How does a small protein hold on to a surface that mixes strands, loops and helices, with greasy side chains lying close to charged ones? Any polar group it buries there gives up water and needs a new partner. The target is a Fur family transcriptional regulator from Alphaproteobacteria, possibly one domain of it, and the binder is a 63-residue miniprotein. Every structure and outcome here is a computed prediction, untested by experiment.

The target sequence is MKQVGFAQHDHDACIARAMASAEAYCADNQLRFTPARRRVLEILLEEHRALGAYEVLERLKQEGRGSQPPVAYRCLDFLVTHGFVHRIERLNAFIACLQPHANHFPAFLICRVCDSVAETTSSPSKGLLGSAAKAAGFVIEQTVVEAVGICPDCRDSGVPS

The starting binder is SPFEIDDEELEEAVKLLIEHGLDEATIYIRLNDGSTLIIKVYINPDDGDVKFDVSIREKPRHN

Structure prediction before any mutation:
Amino acid sequence: MKQVGFAQHDHDACIARAMASAEAYCADNQLRFTPARRRVLEILLEEHRALGAYEVLERLKQEGRGSQPPVAYRCLDFLVTHGFVHRIERLNAFIACLQPHANHFPAFLICRVCDSVAETTSSPSKGLLGSAAKAAGFVIEQTVVEAVGICPDCRDSGVPS
Amino acid sequence: SPFEIDDEELEEAVKLLIEHGLDEATIYIRLNDGSTLIIKVYINPDDGDVKFDVSIREKPRHN
């Protein structure tokens, strides 16, 4: 399984590149990438793990950016809607997408011991679900797969199965 | 099946479970009305049969 983390020595350069790419994407698509939206994305990129909304709020408060819960939720909703961030439903948390706007839908592997998340890609869904939803007058806007197990670090540390 | 799940989506979920030794997989499908179709897939460890549950979560609508 490929890891979703970054090497320590290129950590800041990777974040800067992801932020520049997000800036360009928003400009190209006429989306408002406000200072609050930028900072929330940076926080998620810096952490290399899924964060709950209150964890994001705490980080904003620690930086003197005083933030109310609805503002943080709207920033996260914007970032999820436009493909910069994935909501992890099992954890009620958010993680930055390492390959935003890729052609494949995301699949997440979640460790039930440490809550670490690894992003992988699976084949696009083009089966009967898409056809049935369209016939019923619905449009599928997003498909996400979440799978649960034990990560290599927890397995190697002797976590009971 | 209470929902018409395409064999391809089911096979993808089962492949994830088997290939990675995982306990369960959940497919979240967001619809344009804000609702989410939730398909939870597991493998019965006793006989290897695939089991799944289908539910829908509606986006709260008020005001």
């Amino acid at each position: 399984m490929k890891q979703v983390g970054f090497a320590q020595h290129d950590h800041d350069a990777c974040i800067a590149r992801a932020m520049a790419s997000a800036e360009a994407y928003c400009a190209d698509n006429q989306l408002r990438f406000t200072p609050a939206r930028r900072r929330v994305l940076e926080i998620l990129l810096e952490e290399h793990r899924a964060l709950g909304a209150y964890e994001v709020l705490e980080r904003l408060k620690q930086e003197g950016r005083g933030s109310q819960p609805p503002v943080a939720y709207r920033c996260l909703d914007f970032l999820v809607t436009h493909g910069f961030v994935h909501r992890i439903e099992r954890l009620n948390a958010f993680i930055a997408c390492l390959q935003p706007h890729a052609n494949h839908f995301p699949a997440f592997l979640i460790c039930r011991v440490c809550d670490s998340v690894a992003e992988t890609t699976s084949s696009p869904s083009k089966g009967l679900l898409g056809s049935a939803a369209k016939a019923a007058g619905f449009v599928i806007e997003q498909t996400v797969v979440e799978a649960v197990g034990i990560c290599p670090d927890c397995r190697d540390s002797g976590v009971p199965s | 099946s209470p929902f018409e799940i395409d064999d391809e989506e089911l096979e993808e979920a089962v492949k994830l479970l088997i290939e990675h030794g995982l306990d369960e997989a959940t497919i979240y499908i967001r619809l344009n009305d804000g609702s989410t179709l939730i398909i939870k897939v597991y493998i019965n460890p006793d006989d290897g049969d695939v089991k799944f549950d289908v539910s829908i979560r509606e986006k709260p609508r008020h005001n």

Residues numbered above 63 belong to the target, and the others named belong to the binder. Each design is compared with the working design, the best so far. Initially that is the starting binder, which the model cannot place reliably on the target.

What happens with arginine in place of Glu9, in the helix, and tyrosine in place of Leu31, in the first strand? The pair is predicted to be harmless but no help. Despite a reversed charge and an added aromatic ring, the placement stays uncertain, and the starting binder remains the working design.

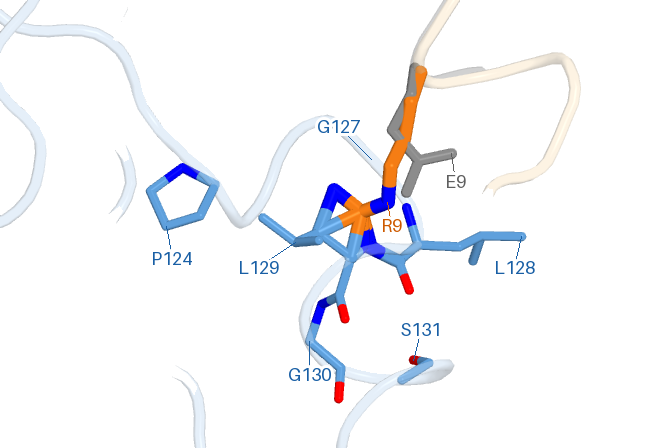
Arginine in place of Glu9 near target Leu128, Leu129 and Ser131, with the old binder laid onto the new pose, the old side chain gray, the new one orange and target residues blue. In every panel, a dashed line is a polar contact in that particular model; only those that persist from model to model count as bonds in the text.

What if that arginine at position 9 comes with tyrosine in place of loop residue Ile5? The prediction is essentially unchanged. Neither residue has dependable contacts to interpret, and neither is kept.

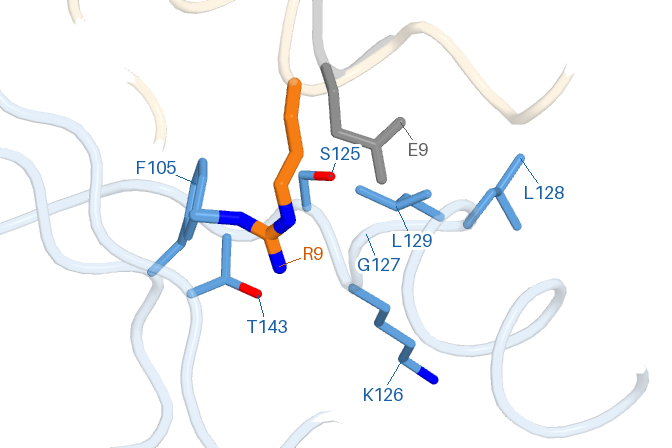
Arginine in place of Glu9, with target Phe105, Ser125 and Leu129.

How does the binder fare with proline in place of loop residue Phe3 and lysine in place of Arg30, in the first strand? These are predicted to be harmless, and are not adopted. Proline restricts the backbone and lysine preserves the charge, but the binder still has no settled position.

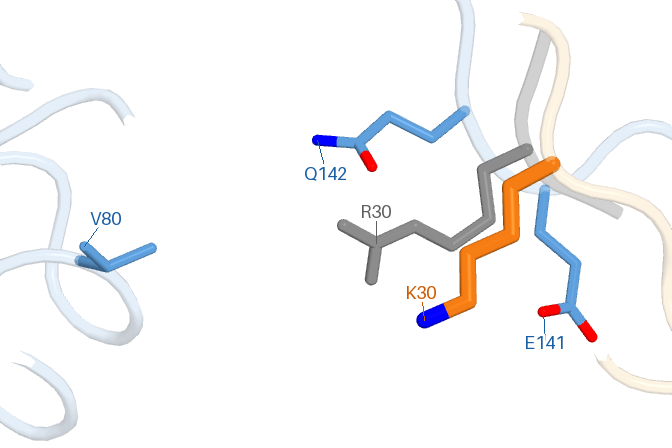
Lysine in place of Arg30, with target Val80, Glu141 and Gln142.

And proline at position 3 with threonine in place of Asp6, in the same loop? Again the modelled interaction holds level. The loop loses a negative charge, the docking remains doubtful, and the working design stands.

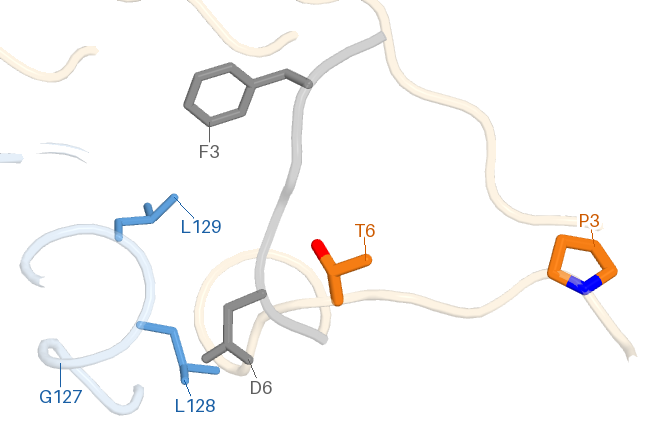
Threonine in place of Asp6 and proline in place of Phe3, with target Gly127, Leu128 and Leu129.

What comes of leucine in place of both Phe3 and Arg57, the latter in the third strand? There is no appreciable predicted change. One position stays greasy and the other becomes so, without yielding a trustworthy complex, and both substitutions are dropped.

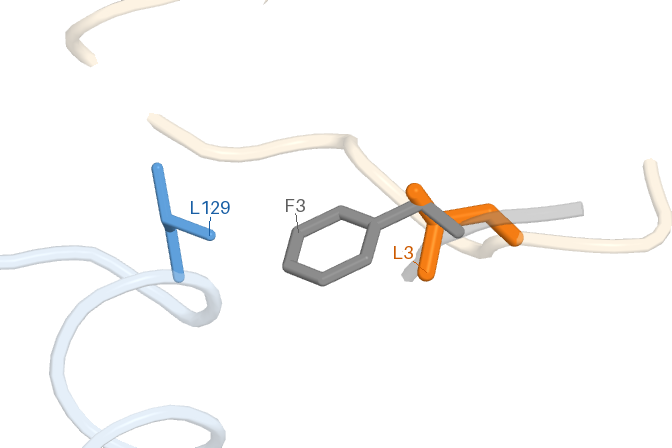
Leucine in place of Phe3, with target Leu129.

What about arginine in place of loop residue Leu22 and aspartate in place of Glu24, in the first strand? This pair is predicted to be harmful and is discarded. With neither binder reliably placed, contacts cannot say why.

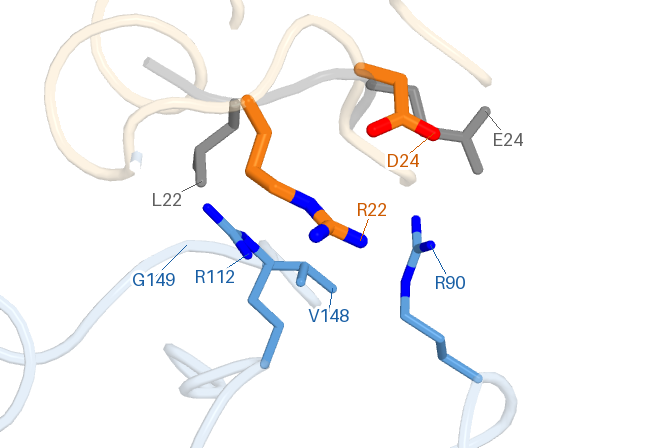
Arginine in place of Leu22 and aspartate in place of Glu24, near target Arg90, Arg112 and Val148, with the old binder laid onto the new pose.

Does it matter if methionine stands in place of Leu31 and histidine in place of Arg57? The prediction hardly moves. A more flexible greasy chain and a mostly uncharged ring leave the placement unresolved, so the starting binder stays.

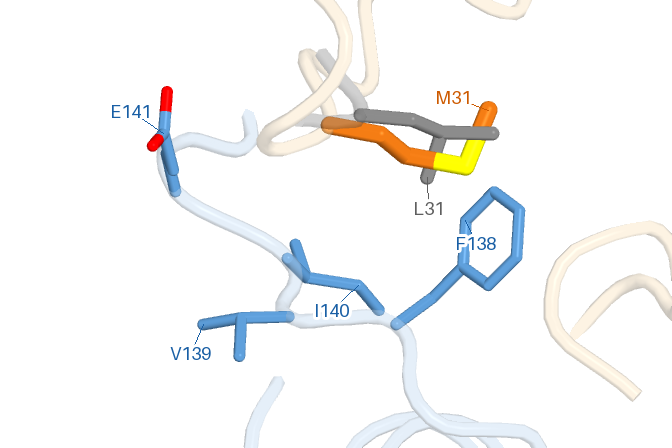
Methionine in place of Leu31, with target Phe138, Val139 and Ile140.

What follows from alanine in place of Leu22 and phenylalanine in place of Tyr28, in the first strand? The modelled interaction gets stronger, and this becomes the working design. A credible complex now appears. Ala22 rests on target Ala147, while Phe28 lies against Glu89 and Glu146 and forms a backbone hydrogen bond with Val144. The binder's first strand thus pairs with a target strand. Less bulk at 22 or the missing hydroxyl at 28 may let them meet, but the effects cannot be separated.

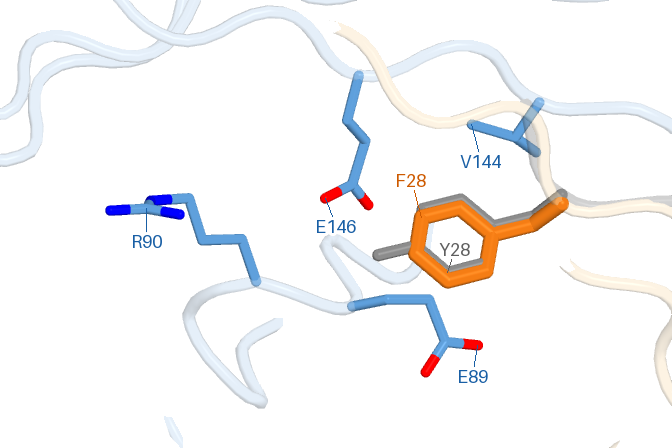
Phenylalanine in place of Tyr28, with target Glu89, Arg90, Val144 and Glu146.

What does that strand make of aspartate in place of Ala25 and histidine in place of Leu31? The modelled interaction gets much weaker, and the pair is rejected. Ala25 touches target Ala147, and Leu31 sits against Phe138 and Ile140, but the variant has no dependable placement. Both substitutions put polar groups where nonpolar surfaces meet, a plausible cost at either position.

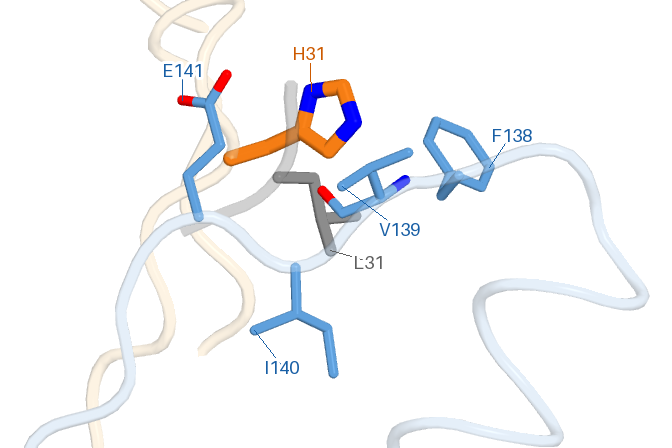
Histidine in place of Leu31 near target Phe138 and Ile140, with the variant laid onto the earlier design's pose.

How about histidine in place of Glu9, asparagine in place of Thr26 and methionine in place of Arg57? Together they are predicted to be harmful and are set aside. In the working design, Glu9 hydrogen-bonds to target Ser125, Thr26 pairs its backbone with Glu146, and Arg57 forms a salt bridge with Glu89. The variant's position becomes uncertain. Methionine cannot make that bridge, and asparagine generally suits strands less than threonine, but any of the three could be responsible.

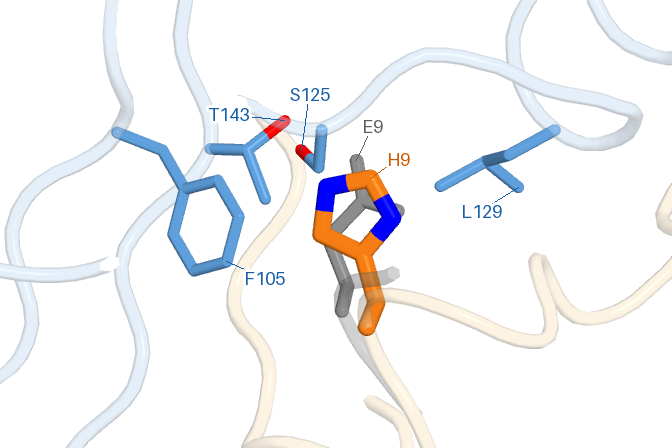
Histidine in place of Glu9, with target Phe105, Ser125 and Thr143.

What is the effect of tyrosine in place of Glu24 and leucine in place of Ala25? The modelled interaction gets much stronger, giving a new working design. Tyr24 gives up glutamate's salt bridge with target Arg90 but retains the packing and backbone bond with Val148. Leu25 reaches Val145 as well as Ala147, probably burying more greasy surface. The whole binder also shifts: Asp6 and Asp7 leave the target loop at Gly127 and Leu128, and Phe3 settles on Ala132, Ala133 and Phe138. The gain may therefore come from several places.

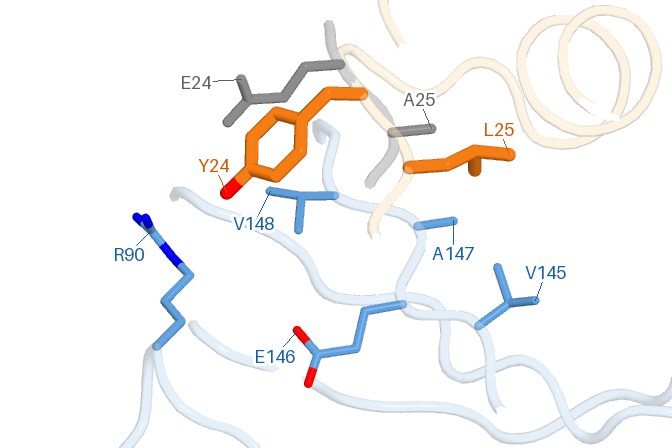
Tyrosine in place of Glu24 and leucine in place of Ala25, with target Arg90, Val145, Ala147 and Val148.

Farther along the strand, what of leucine in place of Ile29 and lysine in place of Arg30? They are predicted to be harmless, without enough benefit to be kept. Leu29 adds target Thr143 to the existing contact with Ile140. Lys30 loses arginine's salt bridge with Glu141 but keeps the backbone bonds to Glu141 and Gln142. Preserving the strand pairing may matter more than that bridge.

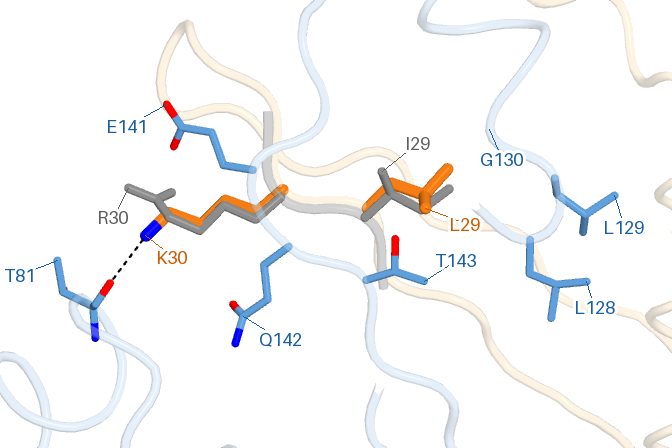
Lysine in place of Arg30 and leucine in place of Ile29, with target Glu141, Gln142 and Thr143.

What happens with glutamate in place of Phe3 and valine in place of Leu16, in the helix? The pair is predicted to be very harmful, so the working design stands. Glu3 makes no lasting contact, abandoning the nonpolar patch that phenylalanine covers. Val16 touches target Pro124, whereas leucine reaches Ser122 and Leu128. Lost greasy packing is a likely cause, and valine is also a poorer helix former.

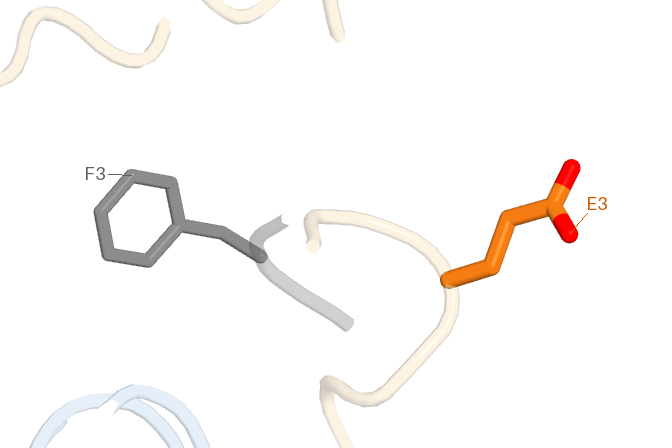
Glutamate in place of Phe3, with the old binder laid onto the new pose and no target residue close enough to draw.

How does the helix take asparagine in place of Glu9 and valine in place of His20? The modelled interaction weakens, and neither is retained. Glu9 by now lies against target Leu129 and hydrogen-bonds to both the side chain and backbone of Ser131, while the shorter asparagine only touches Leu128. Val20 keeps histidine's contact with Leu109. The lost hydrogen bonds are the more visible explanation, though valine may contribute.

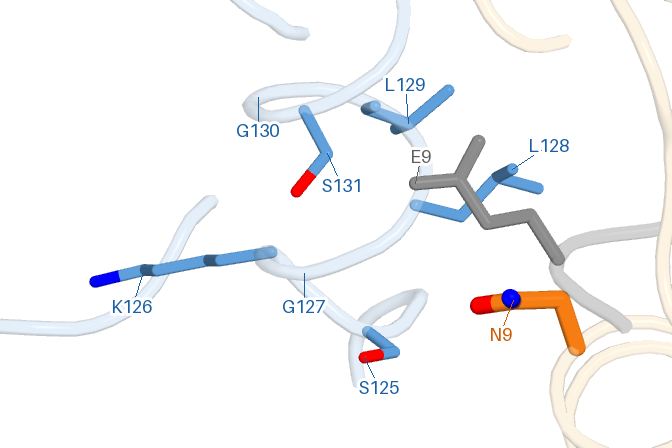
Asparagine in place of Glu9, with target Leu128, Leu129 and Ser131.

What results from phenylalanine in place of Leu16, with glutamate in place of Asp23 and valine in place of Ile27 in the first strand? The trio is predicted to be helpful and becomes the working design. Phe16 exchanges target Ser122 and Leu128 for Ala107 and Pro124, while binder Glu12 and Ala13 close onto Leu128. Glu23 keeps the salt bridge with Arg112 and backbone bond with Val148, and adds packing against Arg112 and Gly149. Val27 retains Leu128 and Leu129 and gains Val145. The fit appears closer, though no single substitution can claim the credit.

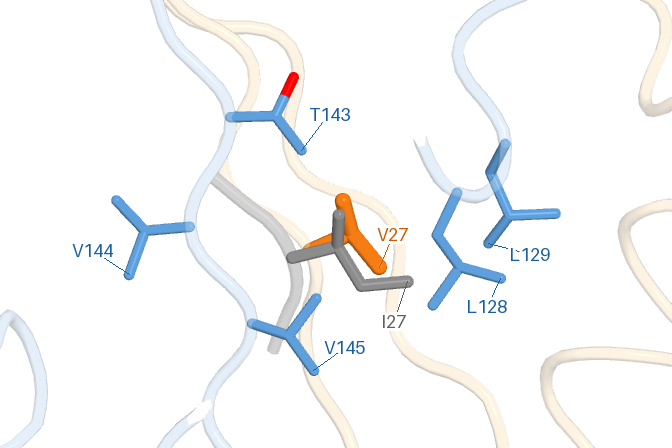
Valine in place of Ile27, with target Leu128, Leu129 and Val145.

What about leucine in place of loop residue Glu4, phenylalanine in place of helix residue Leu10 and valine in place of Phe16? The modelled interaction becomes far weaker, and all three are dropped. Position 4 only grazes the target either way, and Phe10 loses leucine's faint contact with Leu129. Val16 keeps Pro124 but loses Ala107, and binder Ala13 and Val27 come away from Leu128. Both designs with Val16 fare poorly, suggesting it is too short here, although it is never tested alone.

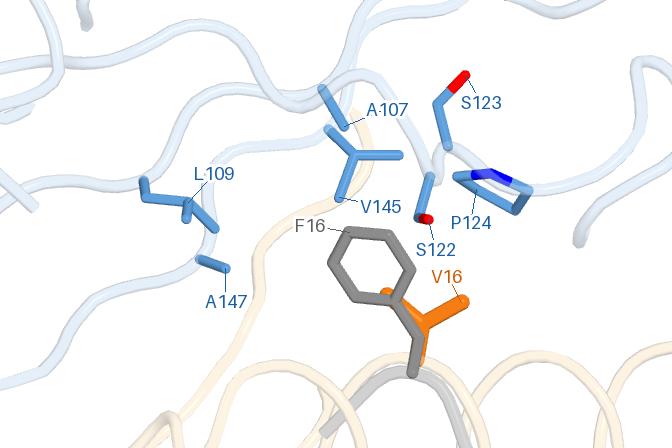
Valine in place of Phe16, with target Ala107, Leu109 and Pro124.

And tyrosine in place of helix residue Glu12, histidine in place of Tyr24 and asparagine in place of Leu25? These are predicted to be very harmful and are not kept. In the working design, Glu12 hydrogen-bonds to the side chain and backbone of target Ser125, Tyr24 now hydrogen-bonds to Arg90, and Leu25 covers Ala147. The variant can no longer be placed with assurance. Asparagine, like aspartate earlier, may be too polar for position 25, but the other changes could also matter.

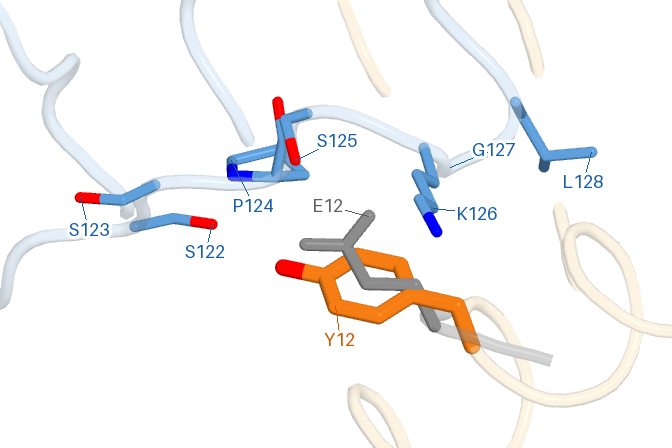
Tyrosine in place of Glu12, with target Pro124, Ser125 and Leu128.

The best design overall carries Phe16, Ala22, Glu23, Tyr24, Leu25, Val27 and Phe28. Its modelled interaction is far stronger than the starting binder's, and its interface is predicted with confidence.

Its sequence is SPFEIDDEELEEAVKFLIEHGAEYLTVFIRLNDGSTLIIKVYINPDDGDVKFDVSIREKPRHN

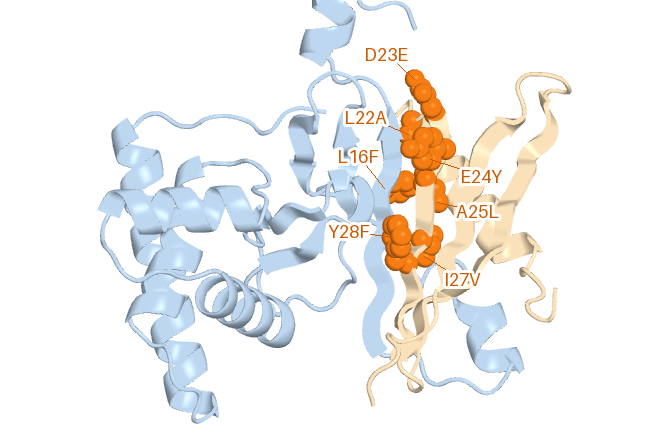
The whole final complex, with the target pale blue, the binder pale orange and side chains that differ from the start as orange spheres.

For this target, the predictions favor a binder strand, positions 23 to 32, whose backbone pairs with the target between Val139 and Val148. They favor nonpolar side chains along it: leucine at 25 on Ala147, valine at 27 on Leu128, Leu129 and Val145, phenylalanine at 28, and aliphatic residues at 29 and 31 on Ile140 and Phe138. Beside the strand, the favored design has a small residue at 22, phenylalanine at 3 over the target's alanine-rich helix, and phenylalanine at 16 against Ala107 and Pro124.

Polar groups are favored where they have partners: Glu9 with Ser131, Glu12 with Ser125, Glu23 with Arg112, Tyr24 with Arg90 and Arg57 with Glu89. The predictions argue against polar residues at 25 and 31, a charge at 3, valine at 16 and giving up the glutamates at 9 and 12. Each of those cautions rests on substitutions made in combination.